Side-chain edits in a nanobody designed against ketosteroid isomerase

The target is ketosteroid isomerase: MIQMHQDLLAKAYAAFNTRNIDAALAVMHPDIEWANLMQGGHVHGHEAVRDYWTHQWSIINPHVEPKKFQLDETGQIAVDVHLVVRDLDGNVMEDRMVQHIYIIKDDLIQRMDIKES

The starting nanobody is: QVQLQESGGGLVQPGGSLRLSCAASGFTFRNYFLSWVRQAPGEGREWVSTILVHTGSTYYADSVKGRFTIARDNVKNTLYLLMDSLKSDDTAVYYCARRRFASNEYDYWGQGTQVTVSS

Predicted complex (target, then binder):
Amino acid sequence: MIQMHQDLLAKAYAAFNTRNIDAALAVMHPDIEWANLMQGGHVHGHEAVRDYWTHQWSIINPHVEPKKFQLDETGQIAVDVHLVVRDLDGNVMEDRMVQHIYIIKDDLIQRMDIKES
Amino acid sequence: QVQLQESGGGLVQPGGSLRLSCAASGFTFRNYFLSWVRQAPGEGREWVSTILVHTGSTYYADSVKGRFTIARDNVKNTLYLLMDSLKSDDTAVYYCARRRFASNEYDYWGQGTQVTVSS
């Protein structure tokens, strides 16, 4: 169970890092709630996630490397992520660890939240 | 030491305009999201607008879209909020706040500047 969910999340990170929107959406629930790092709150549904990421990639160049997966006490999955954000010229703007919190529903990603460590 | 200091608030009639400023110091201005957040009397804090300082990309709450403009001056390390077509519902204390890209939480806040829209 945790290994299958870990494999699901790893696919999502790989798809994000290769800018493969269709591959990322394939592992997301239709009712996906994805944290909006540009405005705060969440974007809802596949089309909103596509629009959000397409816009994000037009202005910055993020890379997200999962380092550690943990099942928490509430049944959610916490992922320690090494985040590097570059501008479009390649200059580093952000280089730090963050934590993503996932809810899985019907073997698909249903929600992602950002947690300050 | 990080500092955010708002100014430019005041009393204005409905339909009027104001420009708020937020002087920033103690951090690399271009590496952050800067936001305006307001709090009306007896209300919680309401997000108004955000700018990614490096690229100039801007975002607005639906309640202010088309009326407010967020801007920055990277030379002066100053954030602005240009408010047009003000309504009584815009009455609030306006805060300048900072956050990093991968955070939903603000780590530094200014002291706020009062905007009062009254006939």

Every structure and outcome described here comes from computational prediction, not from measurement.

The first mutant carries R100D in the nanobody's CDR3 loop (numbering runs sequentially along each chain). The starting design has no reliable placement on the target, so the partners of R100 are unknown. The mutant ranks worse, and the start remains the parent sequence. Its placement is also uncertain, so no contact explains the cost of reversing the charge.

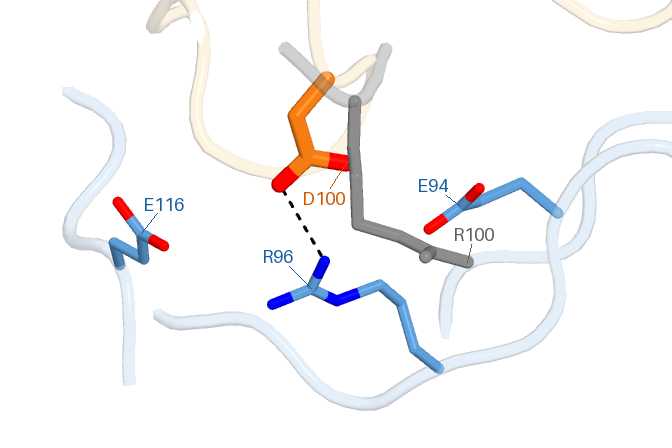
R100D is shown with target residues E94, R96 and E116, with the old side chain gray, the new one orange and the target's residues blue, as in all close-ups. These views use one predicted model apiece and draw its polar contacts as dashes; the description keeps to bonds found in a majority of the models.

A102V enlarges a CDR3 alanine whose contacts are likewise undefined. The result is a predicted loss, and the edit is dropped. Valine adds a branch close to the backbone, which may be awkward here, but there is no dependable complex against which to check that idea.

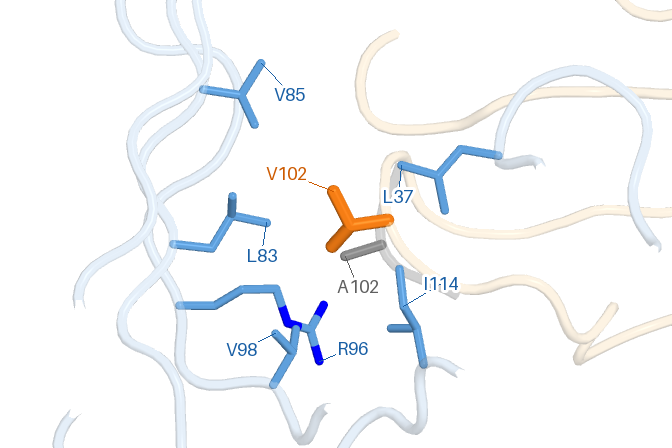
A102V is shown among target residues L37, L83, V85, R96, V98 and I114.

In CDR2, H54R replaces a histidine with no assignable partner. The ranking hardly moves, and H54 stays. The longer, positively charged side chain leaves the nanobody's position on the target unresolved.

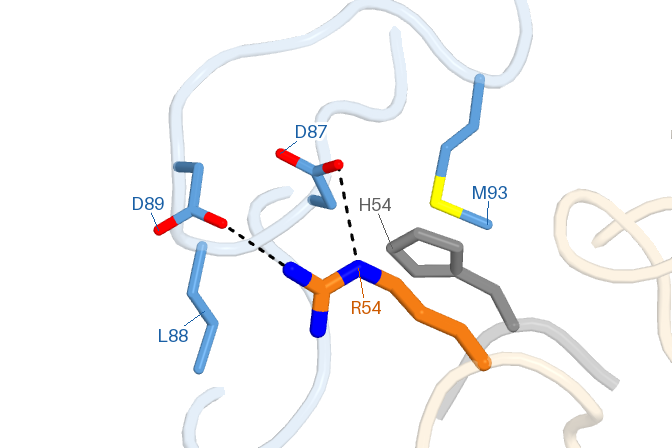
H54R appears beside target residues D87, L88, D89 and M93.

R30F exchanges a CDR1 arginine, again without defined contacts, for an aromatic ring. This mutant is a poorer predicted binder and is set aside. It has no settled placement either, so the loss of charge cannot be separated from the addition of hydrophobic bulk.

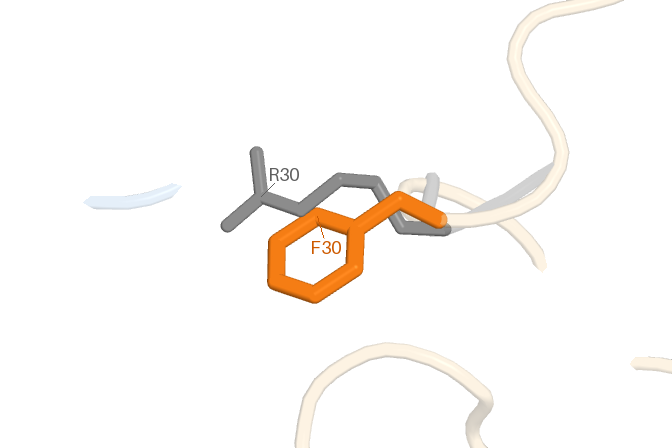
R30F is shown with the old binder laid onto the new pose, with no target residue near enough to draw.

A102S adds a hydroxyl to the CDR3 alanine, whose partners in the parent sequence are still unknown. The predicted gain is large, and this mutant becomes the parent sequence. The complex is now well defined. S102 rests against target L83, forms a backbone hydrogen bond with target E94, and makes further hydrogen bonds to target E94 and R96. Serine probably suits this spot because it can anchor the loop to a target strand through polar contacts while adding very little volume.

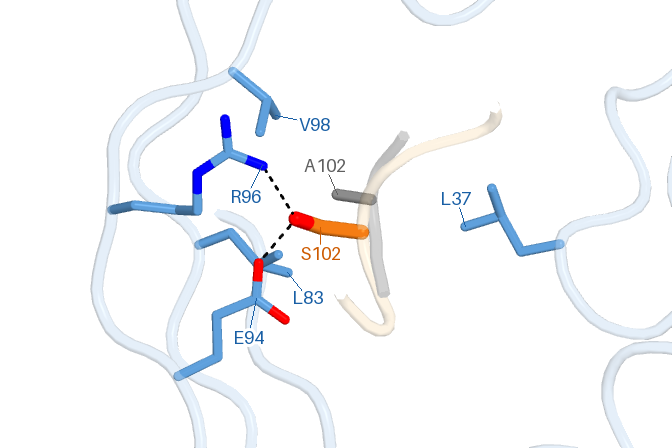
A102S is shown with target residues L37, L83, E94, R96 and V98.

Further along CDR3, N104L replaces an asparagine that only grazes target A35, N36, L37, I114 and E116. The mutant is a far better predicted binder, so N104L joins A102S in the parent sequence. L104 lies against target L37 and G40 and makes a backbone hydrogen bond to target E116. Elsewhere, binder F101 gains contact with target I60, while binder S102 loses its contact with target L83. The likely reason for the gain is that leucine covers a nonpolar patch that the polar amide of asparagine matches poorly.

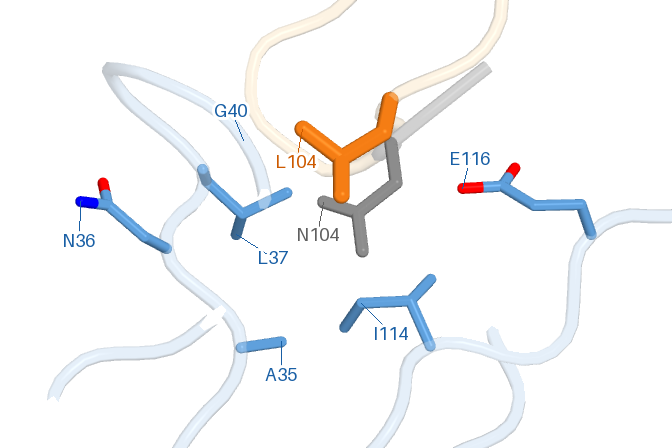
N104L is shown with target residues A35, N36, L37, G40, I114 and E116.

R30N alters the CDR1 arginine, which now forms a salt bridge with target D87. The edit is predicted to be tolerated, but brings no gain and is not kept. N30 loses the bridge and merely brushes target M93. The ion pair therefore seems to contribute little, as is common when water competes for both charges.

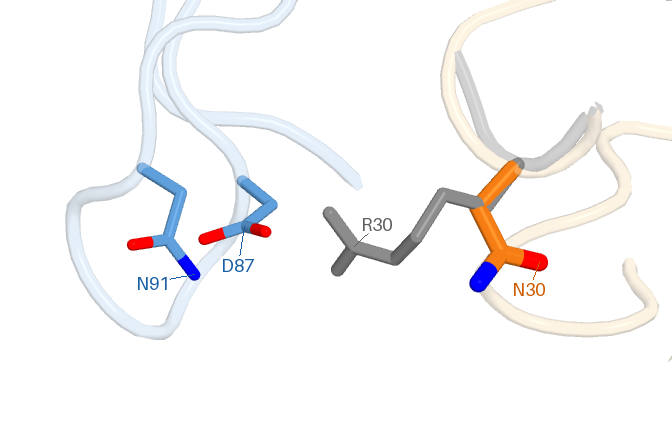
R30N appears near target residues D87 and N91.

In CDR2, L52Y changes a leucine that sits against I59 on a target helix. The edit is predicted to destabilize the complex, and L52 is retained. Tyrosine keeps the I59 contact and also reaches target I60 and M93. Binder Y60 gains a backbone hydrogen bond to target Q39, but binder N31 parts from target M93. The larger ring may displace its neighbors, a reminder that added contacts need not mean a better fit.

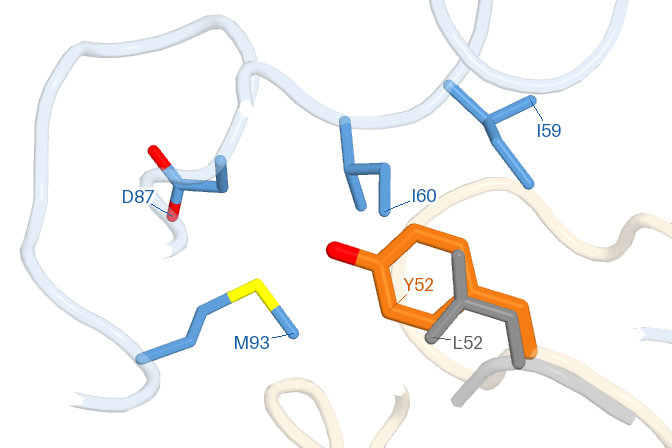
L52Y is shown with target residues I59, I60, D87 and M93.

F101L replaces a CDR3 phenylalanine that touches target I60 and has a backbone hydrogen bond to target E94. The mutant ranks better, and the parent sequence now carries F101L/A102S/N104L. L101 preserves the backbone bond but settles against target V85 and M93 instead of I60, and binder S102 regains target L83. A smaller, more flexible hydrophobic side chain plausibly lets this stretch of CDR3 sit more snugly against the target's strands.

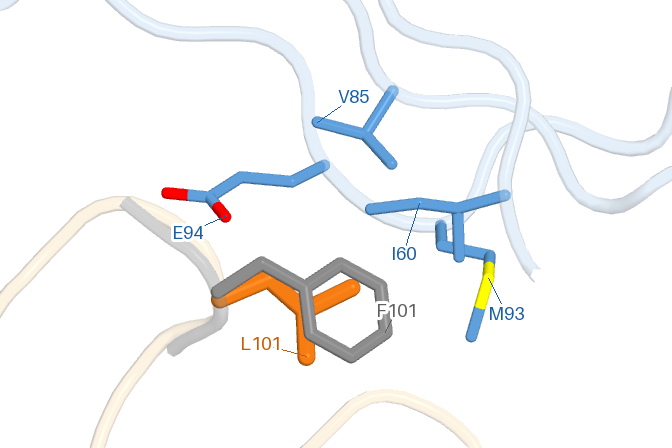
F101L is shown with target residues I60, V85, M93 and E94.

E105L removes a CDR3 glutamate that lies against target E116, negative charge beside negative charge. The predicted effect is neutral, and the parent sequence keeps E105. Leucine still touches E116 and removes the charge repulsion. That repulsion may be weak to begin with, or the relief may be offset by placing a nonpolar group beside a carboxylate.

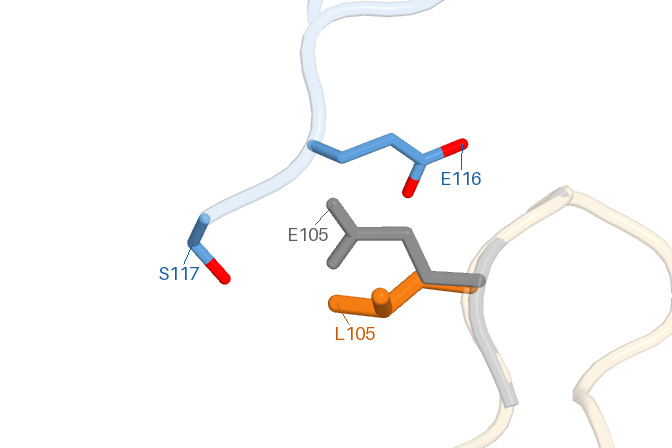
E105L appears beside target residues E116 and S117.

In CDR1, N31L changes an asparagine in contact with target M93. This mutant ranks about level with the parent sequence and is not carried forward. L31 also contacts M93, but binder R30 loses its salt bridge to target D87, binder L52 leaves target I59, and binder L101 leaves target V85. Any benefit from pairing leucine with methionine may be cancelled by these losses.

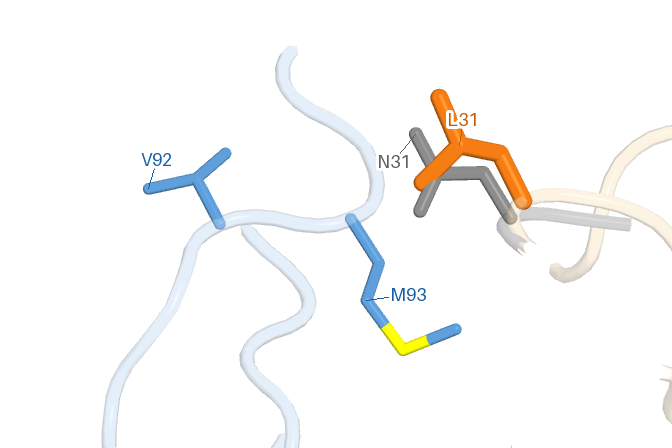
N31L is shown with target residues V92 and M93.

R100K swaps one basic residue for another in CDR3, where the arginine lies along target E94 and R96, close to the positive charge of the latter. Neither a gain nor a loss is predicted, so R100 stays. Lysine touches the same residues without the close approach of like charges. Either long, basic side chain seems to serve, which is consistent with the earlier predicted loss for the short, acidic aspartate.

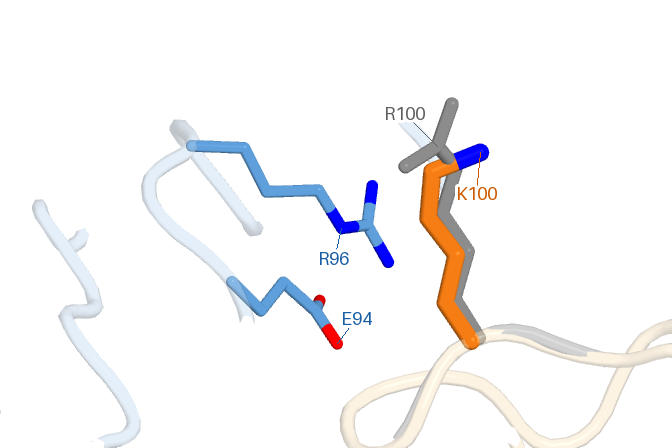
R100K is shown with target residues E94 and R96.

S57K lengthens a CDR2 serine that touches target I59. The mutant ranks worse and is discarded. Lysine keeps that contact and extends to target H55 on the same helix. The contacts do not clearly explain the loss, although holding a charged group near I59 with no acidic partner could be costly.

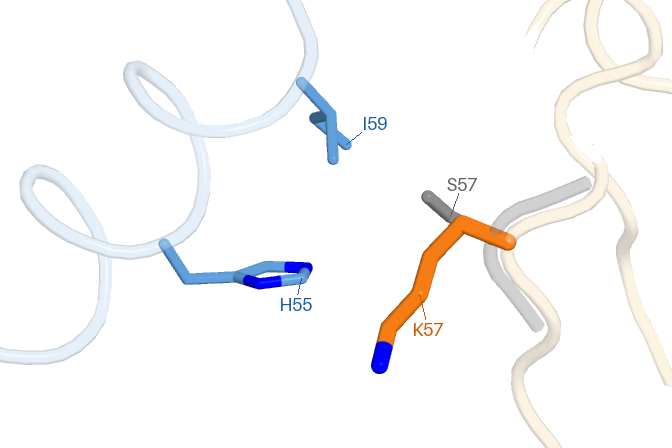
S57K appears next to target residues H55 and I59.

S102I replaces the CDR3 serine that contacts target L83 and hydrogen bonds to target E94 and R96. The edit is predicted to be severely damaging, and S102 remains. Isoleucine touches target L37, I60 and L83 and has a backbone hydrogen bond to target R96, but the serine's hydrogen bonds are gone. Binder W47 and Y59 lose contact with target Q39 and M38, respectively, and the charge of binder E105 is no longer close to target E116. Lost polar anchoring and added bulk probably shift the whole nanobody. This reading fits the earlier variants too: alanine lacks the hydroxyl, and valine both lacks it and adds a branch.

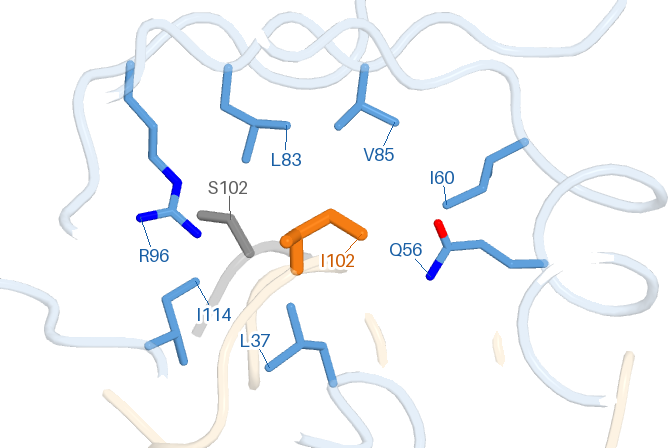
S102I is shown among target residues L37, Q56, I60, L83, V85, R96 and I114.

L101W puts tryptophan in place of the CDR3 leucine that rests on target V85 and M93 and has a backbone hydrogen bond to target E94. A large predicted loss follows, and the parent sequence is unchanged. Tryptophan keeps the backbone bond and touches target L37, M38, Q56, I60, P62, L83 and V85, yet neither it nor binder H54 now contacts target M93. The ring may be too large to fit without disturbing the surrounding loops, in keeping with leucine also outranking phenylalanine here.

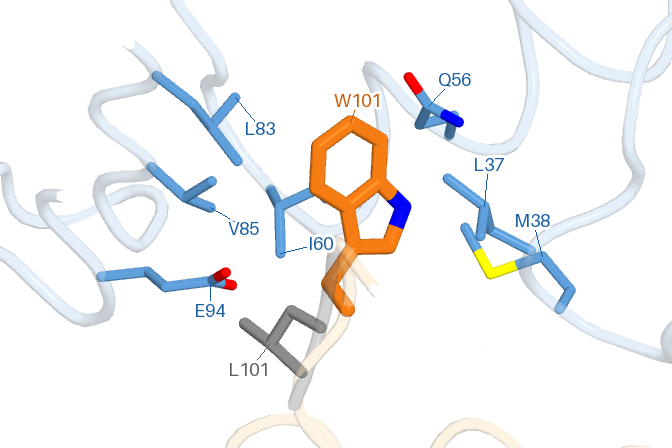
L101W is shown among target residues L37, M38, Q56, I60, L83, V85 and E94.

N31M returns to the CDR1 asparagine that lies against target M93. The edit is predicted to be tolerated, with no clear advantage, and is not adopted. Methionine makes the same contact. Since asparagine, leucine and methionine rank alike, this contact appears to depend little on polarity.

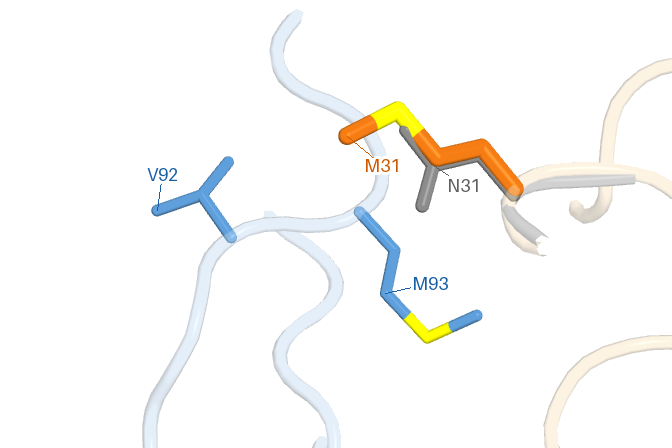
N31M appears beside target residues V92 and M93.

The best design overall carries F101L/A102S/N104L and is a far better predicted binder than the start. Its sequence is: QVQLQESGGGLVQPGGSLRLSCAASGFTFRNYFLSWVRQAPGEGREWVSTILVHTGSTYYADSVKGRFTIARDNVKNTLYLLMDSLKSDDTAVYYCARRRLSSLEYDYWGQGTQVTVSS

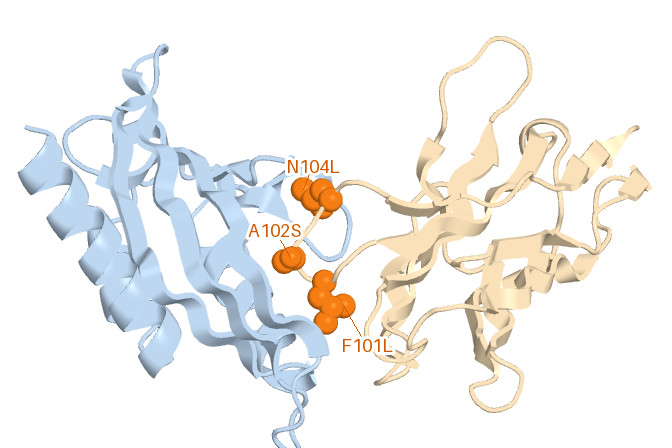
The whole final complex is shown with the target pale blue, the binder pale orange and the side chains that differ from the start as orange spheres.

The predictions favor a binder whose CDR3 combines hydrogen bonds to the target's strands with hydrophobic side chains of moderate size. At binder position 102 they favor serine, small and able to bond with target E94 and R96. At 101 they favor leucine against target V85 and M93, and at 104 another leucine against target L37, with backbone hydrogen bonds to target E94 and E116, respectively. Binder R99 adds hydrogen bonds to the backbone of target L37 and M38, binder S103 bonds to target E116, and binder F33, W47 and Y59 together cover target M38, Q39 and H55, though no mutant tests these positions.

Near target I59, the predictions prefer the binder's compact L52 and S57 to tyrosine and lysine. Binder positions 30, 31, 100 and 105 each accept at least one substitution, and neither removing the salt bridge to target D87 nor relieving nearby like charges makes much difference. Aspartate at 100 and phenylalanine at 30 are disfavored, although both are judged only in a design without a reliable placement. Above all, the predictions argue against branched hydrophobic residues at 102 and large aromatic rings at 101, even when they touch more of the target.